# A minibinder on the surface of Porphyromonas nicotinamidase

The surface of Porphyromonas nicotinamidase covered by this binder runs from a long loop across a neighbouring helix to a strand, with further loops off to one side. An 81-residue minibinder lays its first and third helices over this patch and extends its N-terminal loop to the outlying region. All structures and binding outcomes described here come from computational prediction, and none has been measured.

Target sequence: MVLLIVDPQVDFVSGSLAVEGAPKAMKALAEYMAAHRKEIKSIVVTMDQHPADHCSFVAQGGQWPSHCVRYTVGAAIEPCIAEALAACSAEGIPVEMIEKATTQERDAYSAFETEVPDSLRSAERIVMAGIAGDYCVRQSVLDLERHGLGERIELLKEGIAYIAEEENRP

Starting binder sequence: QTNLNFGRYSGDPDNPREAIEFYALQIKLMYAKDPEVVKMADDFLKEMEKKEGGLSKYEKIKSLEELQEALEKFLEKIKNR

Here is the predicted structure of the unmutated complex.
Amino acid sequence: MVLLIVDPQVDFVSGSLAVEGAPKAMKALAEYMAAHRKEIKSIVVTMDQHPADHCSFVAQGGQWPSHCVRYTVGAAIEPCIAEALAACSAEGIPVEMIEKATTQERDAYSAFETEVPDSLRSAERIVMAGIAGDYCVRQSVLDLERHGLGERIELLKEGIAYIAEEENRP
Amino acid sequence: QTNLNFGRYSGDPDNPREAIEFYALQIKLMYAKDPEVVKMADDFLKEMEKKEGGLSKYEKIKSLEELQEALEKFLEKIKNR
């Protein structure tokens, strides 16, 4: 399988845009990675990497508090995920990092609007986890479906945290 | 929105050591098989600890822009090696 981890970043776990359940979801994801390491062919990680004045921030007319500002603690990978990635990398599993929403004037919930990396295009099975199930994860699923990969996607539910309450989720 | 919690704000430079250590350790973890990159990351951390006039380079960082500049220089060296 190819593991796709969406935005496993400190600001979404315990920082400025913390999602309740995200610490538990990231721990569960790290445990899944350890238990299934031999089944993982490669890993793709997407990351918000915003300028300090990103259009999505309230100060710039957006809806979110400032978050995932490039090179801050908040934009860094959650520690338990960084450790799990390192353990996978030590066993020869390739890890790709894809930055998104990097310019002031554009927002992007998904890294896959225009291009999909070859590792995902060639995957027989894509296991997805990350933050948030109803925003960046959802948009990533929609964009991968638009690229014809939808039948290969499996959600690791225990590794996903949602902003909306369970009753309001699709 | 009921599942949102507020933590400390992104972009706060009060803890430049935390940010630099997170990124340097991430580089060391991801490039563990490349001893040149591991050495570059270790050298970066050592340089940040050096005291000049009683202050480390961590303690001299006073703004987000200064933090970003330090990390950008380091990461560009990795990219361009």

At the start, Phe22, Tyr23, Gln26, Leu29 and Met30 of the binder's first helix meet target residues between Tyr71 and Met97, while its third helix gathers around target Tyr71. Each design is made from the running best, initially this sequence, and compared with it.

## The N-terminal loop

The first design carries Leu4Met and Gly11Ser, a pair predicted to preserve affinity. In the binder's loop, Leu4 rests against target Ile163, whereas Met4 finds no lasting partner. Ser11 only grazes target Thr72, as the glycine does. The leucine's contact appears dispensable, and the starting design remains the running best.

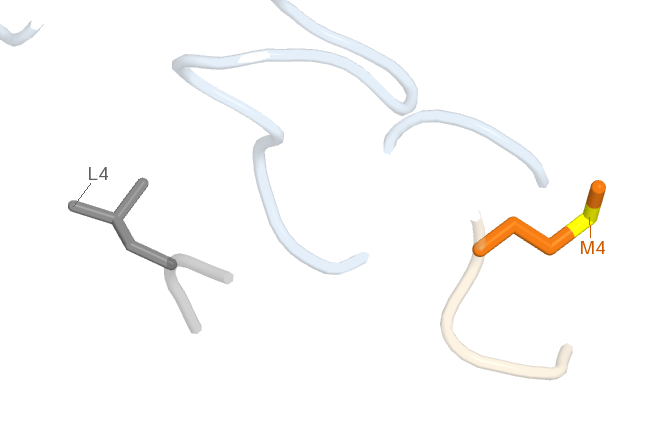
Leu4Met, with the old binder laid onto the new pose, the old side chain gray and the new one orange; target residues, blue in close-ups, are too distant to be drawn here. The close-ups each come from a single predicted structure, whose polar contacts are dashed; the text follows the consensus of the predictions, so the two can differ.

## Where the helices meet the long loop

The predicted effect of Phe22Arg with Glu72Gln, judged against the running best, is an improvement. In the first helix, Arg22 keeps the phenylalanine's contacts with target Val73, Ala76 and Pro79 and adds a hydrogen bond to the backbone of target Ile77. Arginine plausibly suits this spot because it offers both a hydrocarbon stem and a hydrogen-bonding tip.

In the third helix, Gln72 touches target Tyr71 more lightly than the glutamate does. Elsewhere, binder Glu18 reaches target Val73, and binder Tyr23 gains hydrogen bonds to target Gln49 and the backbone of target Ala75. Neither mutation can be credited alone, and both are carried forward.

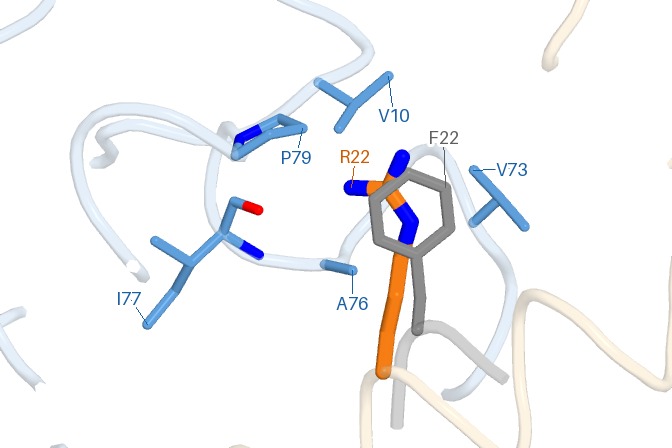
Phe22Arg among target Val10, Val73, Ala76, Ile77 and Pro79.

Carrying Leu67Ala, the binder is expected to be far weaker than the running best. Leu67, in the third helix, only brushes target Tyr71, yet with alanine there the binder cannot be placed reliably. So slight a contact does not explain the loss. The leucine may instead support the binder's own fold, and it is retained.

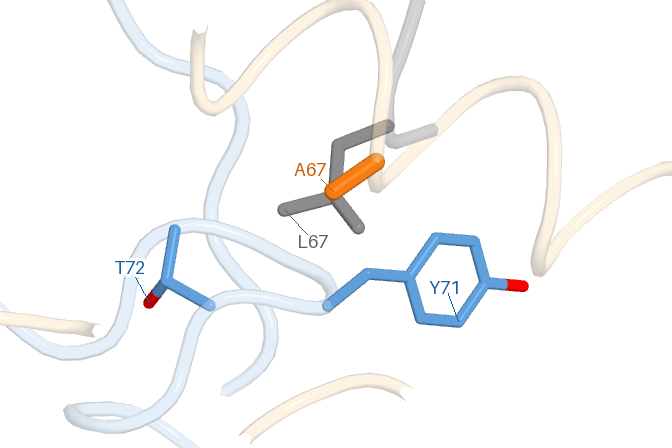
Leu67Ala laid onto the earlier design's pose, beside target Tyr71 and Thr72.

Arg22Trp is likely a large setback for modelled binding. Where arginine lies along target Val73, Ala76 and Pro79 and bonds to the Ile77 backbone, tryptophan leaves the complex without a dependable arrangement. Since phenylalanine is accommodated here in the starting design, the likelier problem is the indole's bulk and shape, rather than aromatic character itself. Arg22 stays.

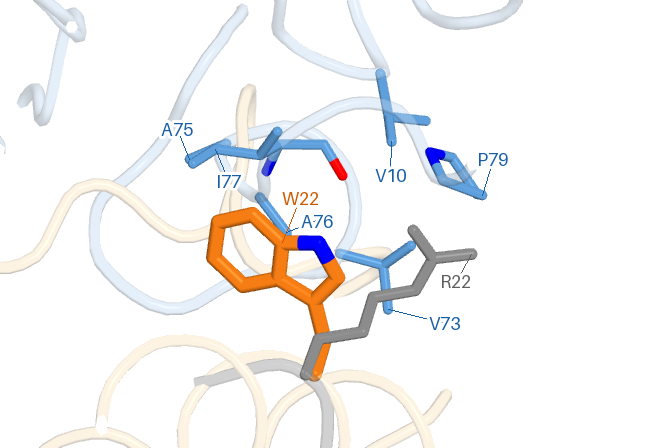
Arg22Trp laid onto the earlier design's pose, with target residues including Val73, Ala76, Ile77 and Pro79.

The binder bearing Arg22Ala and Leu67Asn is predicted to engage the target far less tightly than the running best does. Of the arginine's contacts, Ala22 keeps only a faint touch on target Ala76, while Asn67 skims target Tyr71 as leucine does. The binder shifts: its Tyr9 and Leu64 meet target Pro79 and Thr72 respectively, and its N-terminus loses contacts with target Glu20, Tyr162 and Ile163. Either mutation could be responsible, and neither is kept.

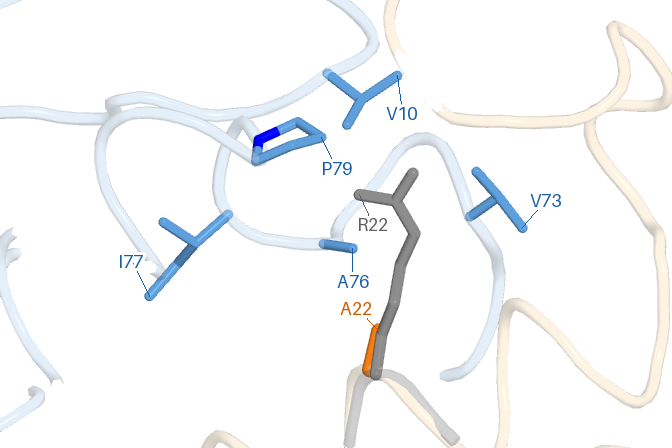
Arg22Ala with target Val10, Val73, Ala76, Ile77 and Pro79.

## From the binder's loop along the first helix

Variant Gly11Leu is computed to lower affinity sharply. Gly11, in the binder's loop, lies just within reach of target Val69 and Thr72. Leu11 holds no consistent contact, and the binder docks differently. Serine is tolerated here alongside Leu4Met, which suggests room for a small side chain but not a bulky one. The glycine remains.

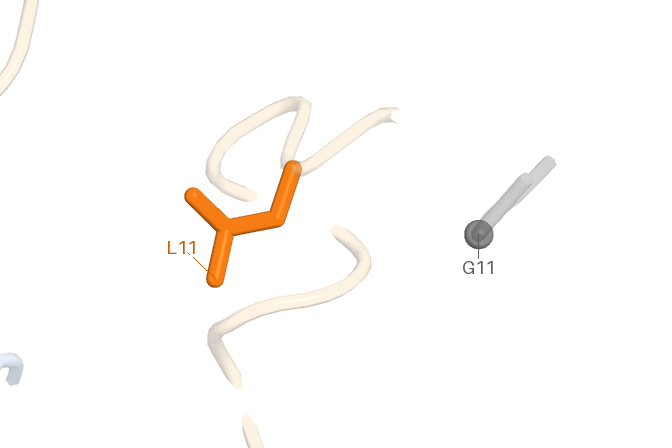
Gly11Leu, with the old binder laid onto the new pose and no target residue near enough to draw.

The effect of Glu18Ile on predicted binding is a large reduction. Both side chains contact target Val73 from the first helix, so the visible changes lie elsewhere. Binder Arg22 loses target Val73, and binder Tyr23 loses its packing against target Ala76 and its bond to the Ala75 backbone, although binder Gln1 gains target Glu165. A branched, nonpolar residue may disturb how this helix seats, and the mutation is dropped.

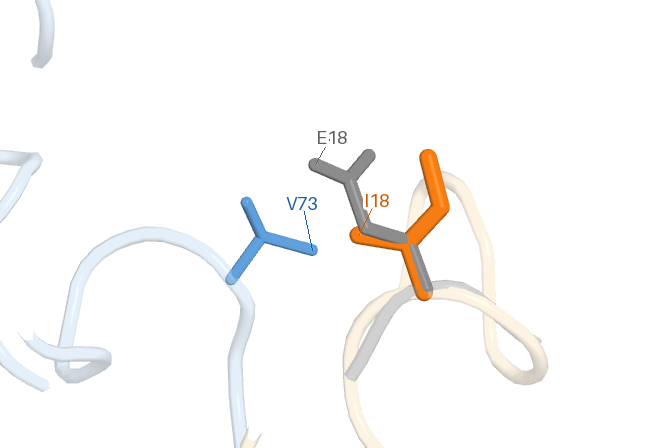
Glu18Ile beside target Val73.

With Gln26Met, the design is probably a much weaker binder than the running best, according to the prediction. Gln26, in the first helix, lies against target Ile77 and Met97 and hydrogen-bonds to the Ile77 backbone. Methionine lacks the amide and merely grazes target Ile77 and Ala82. Binder Arg22 also loses its hold on target Val73 and Ile77, and binder Tyr23 its bond to target Gln49. The amide seems to keep the helix in register, and Gln26 is retained.

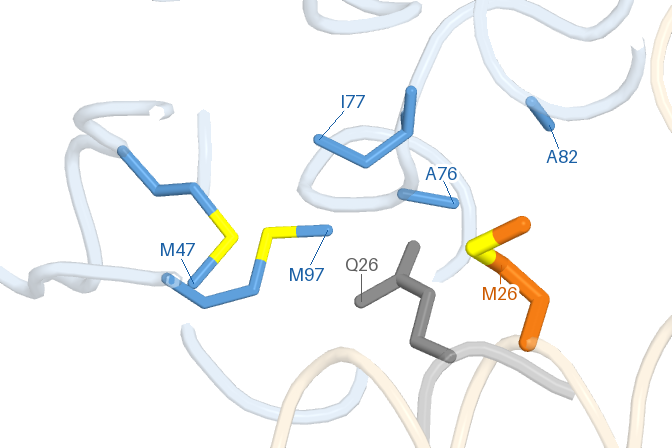
Gln26Met among target Met47, Ala76, Ile77, Ala82 and Met97.

Asn5Asp is likely a wash for computed affinity. This binder loop residue hydrogen-bonds to target Ala18 backbone to backbone, before and after the mutation, which may explain why swapping an amide for a carboxylate matters little. Binder Phe6 loses contact with target Leu17 at no evident cost. The running best is unchanged.

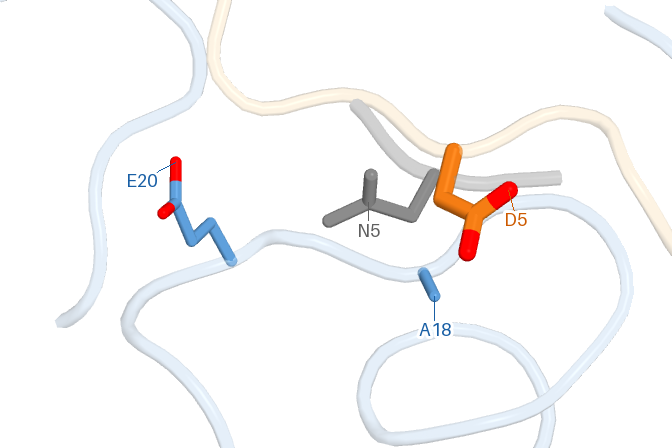
Asn5Asp beside target Ala18 and Glu20.

## The target's helix and strand

The binder bearing Met30Leu is modelled as engaging the target less tightly than the running best does. Near the end of the first helix, Met30 rests on target Met97, whereas Leu30 makes only glancing contact with target Val95, Glu96 and Met97. Methionine's longer, unbranched chain probably reaches the strand more easily, and it stays.

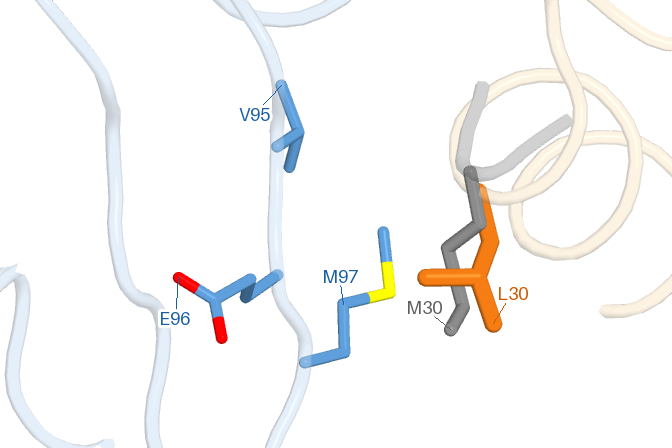
Met30Leu facing target Val95, Glu96 and Met97.

Variant Leu29Ile is predicted to enhance affinity. Isoleucine keeps the leucine's contacts with target Leu85, Ala86 and Met97, adds target Val95, and forms a hydrogen bond from its backbone to target Ser89. Branching closer to the main chain appears to fit this nonpolar patch better.

Binder Tyr23 and Lys33 also gain packing against target Thr72 and Gly92 respectively. Binder Leu4 loses target Leu17, and binder Arg22 gives up its bond to target Ile77, so that bond seems inessential. This design becomes the running best.

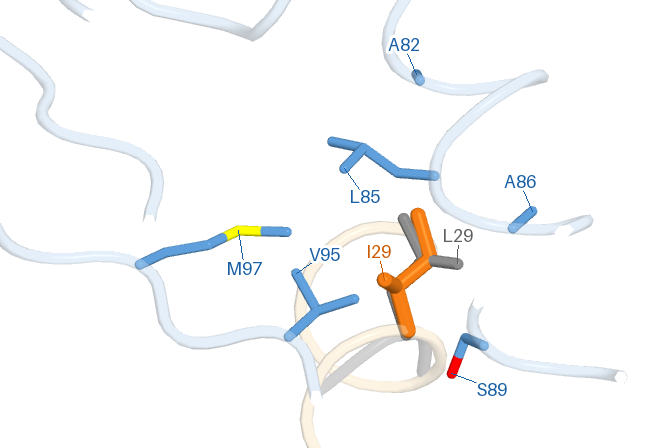
Leu29Ile among target Ala82, Leu85, Ala86, Ser89, Val95 and Met97.

## The long loop and its margins

Judged against the running best, the expected effect of Gly7Arg with Gln68Tyr is a large reduction in binding. Gly7, in the binder's loop, lightly touches target Ser16, while Gln68, in the third helix, leans on target Tyr71 and bonds to the backbone of target Arg70. Neither replacement maintains a contact. The binder shifts, and its Tyr23 loses packing against target Thr72. Added bulk at either site could be the cause, and both mutations are discarded.

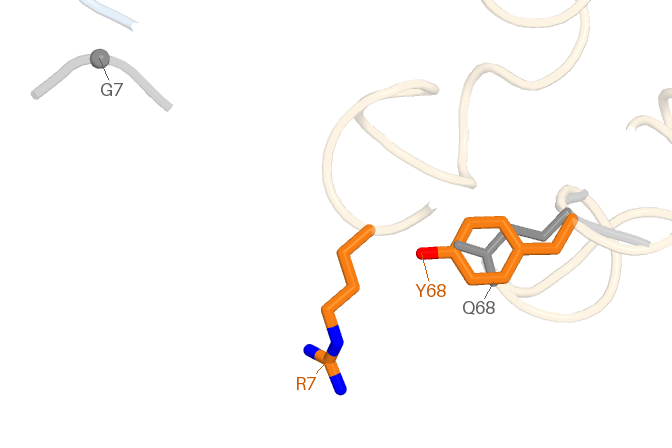
Gln68Tyr and Gly7Arg, with the old binder laid onto the new pose and no target residue near enough to draw.

Carrying Tyr23Leu, the binder is predicted to be far weaker than the running best. From the first helix, Tyr23 nestles against target Tyr71, Thr72 and Ala76, with hydrogen bonds to target Gln49 and the backbones of target Thr72, Ala75 and Ala76. With leucine, no trustworthy placement of the binder emerges. Losing both ring and hydroxyl probably removes a central anchor, and Tyr23 is kept.

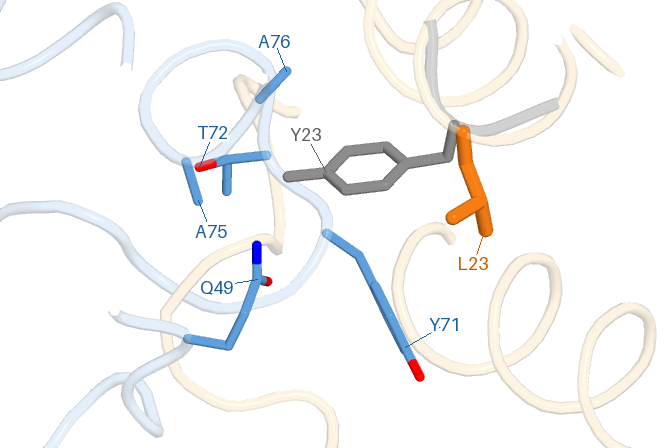
Tyr23Leu laid onto the earlier design's pose, with target Gln49, Tyr71, Thr72, Ala75 and Ala76.

Glu18Arg is likely a wash in modelled binding. Arginine contacts target Val73 as glutamate does. Binder Arg22 loses that valine, while binder Ser10 gains hydrogen bonds to target Asp11 and contact with target His67. Set beside Glu18Ile, this suggests that a long, flexible polar side chain matters more here than the sign of its charge. The running best keeps Glu18.

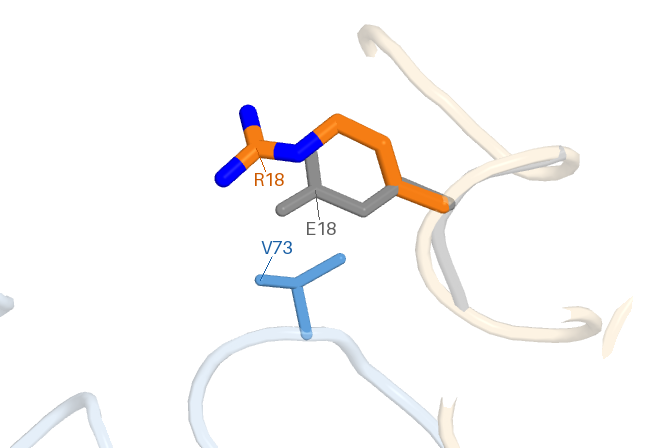
Glu18Arg beside target Val73.

The binder bearing Leu25Tyr is expected to engage the target about as tightly as the running best does. Leu25, in the first helix, scarcely reaches target Ala82. Tyrosine spreads over target Ala82, Glu83 and Ala86 and hydrogen-bonds to that glutamate. The contacts do not explain why this broader footprint brings no gain, and the mutation is not carried forward.

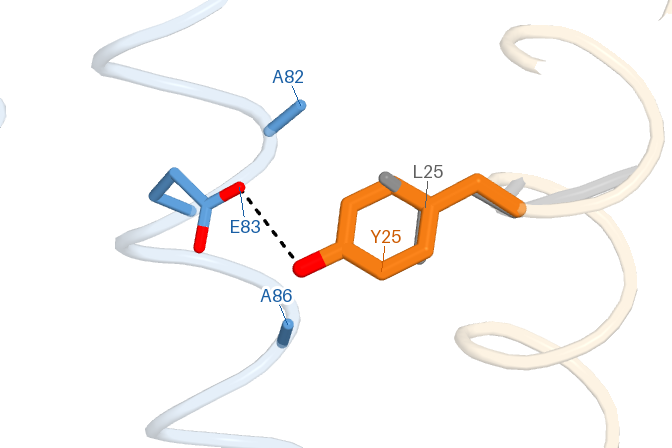
Leu25Tyr with target Ala82, Glu83 and Ala86.

Variant Gln68Leu is computed to be strongly affinity-lowering. Leucine still lies against target Tyr71 but cannot make the glutamine's hydrogen bond to the backbone of target Arg70. Binder Tyr23 also loses its bonds to target Gln49 and Ala75, while binder Tyr9 gains target Ser16. Nonpolar contact alone appears insufficient at this position, and Gln68 stays.

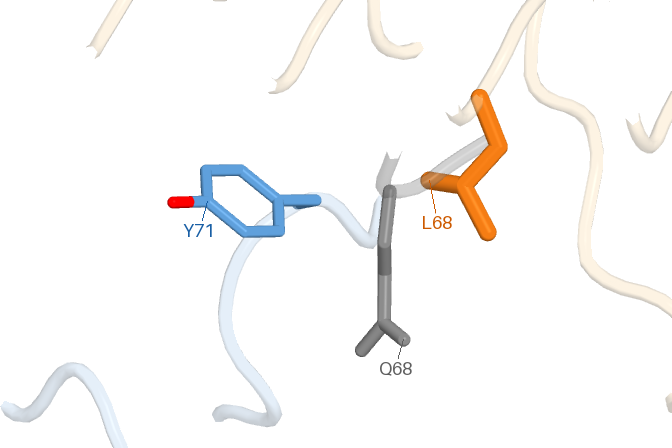
Gln68Leu beside target Tyr71, with the old binder laid onto the new pose.

The predicted effect of Gly7Leu with Gln26Val on binding is a large reduction. Leu7 loses the glycine's faint touch on target Ser16. Val26 meets target Ala76, Ile77, Pro79 and Ala82, but in a different docking arrangement, without the glutamine's bond to the target's Ile77 backbone or its contact with target Met97. This agrees with Gln26Met in pointing to the amide, although the loop mutation may share the blame. Neither is adopted.

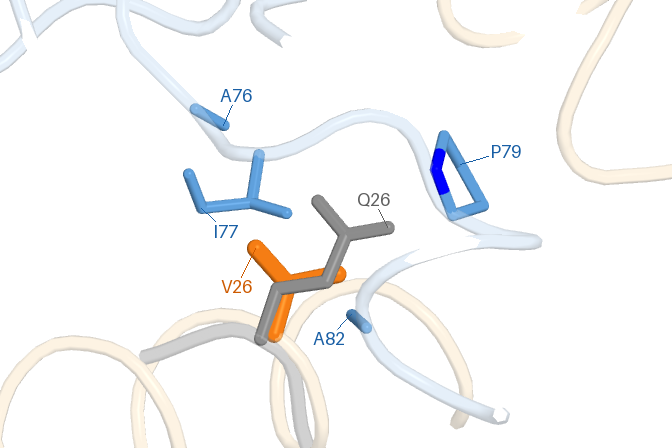
Gln26Val with target Ala76, Ile77, Pro79 and Ala82, the old binder laid onto the new pose.

## The interface as a whole

The best design of the series carries Phe22Arg, Leu29Ile and Glu72Gln. It is predicted to bind far better than the start, and its interface is modelled with confidence.

Final binder sequence: QTNLNFGRYSGDPDNPREAIERYALQIKIMYAKDPEVVKMADDFLKEMEKKEGGLSKYEKIKSLEELQEALQKFLEKIKNR

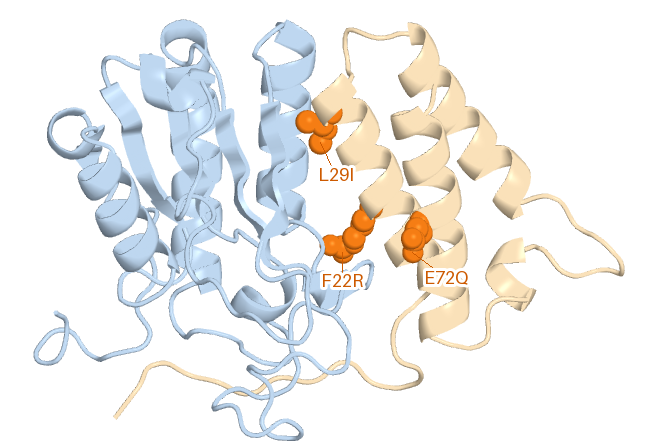
The whole final complex, with the target pale blue, the binder pale orange and the side chains that differ from the start as orange spheres.

The predictions favor a binder that satisfies the backbone of the target's long loop while covering its side chains. Binder Tyr23 does this around target Thr72 to Ala76, binder Gln26 at target Ile77, and binder Gln68 at target Arg70 and Tyr71. A nonpolar replacement at any of these positions sharply lowers predicted binding. Against the target's helix and strand the preference turns hydrophobic and depends on shape, with isoleucine at binder position 29 and methionine at 30 each preferred to leucine.

Near target Val73, the predictions favor arginine at binder position 22, though its advantage is seen only together with Glu72Gln, and a long polar residue of either charge at 18. They argue against tryptophan at 22, isoleucine at 18, leucine at 11 and alanine at 67, even though the original residues at those last two positions hardly meet the target. Large residues at binder position 7 and alanine at 22 are suspect, but appear only in paired mutations. Binder positions 4, 5 and 25 tolerate the changes tried, and the last shows that added contact need not raise predicted affinity.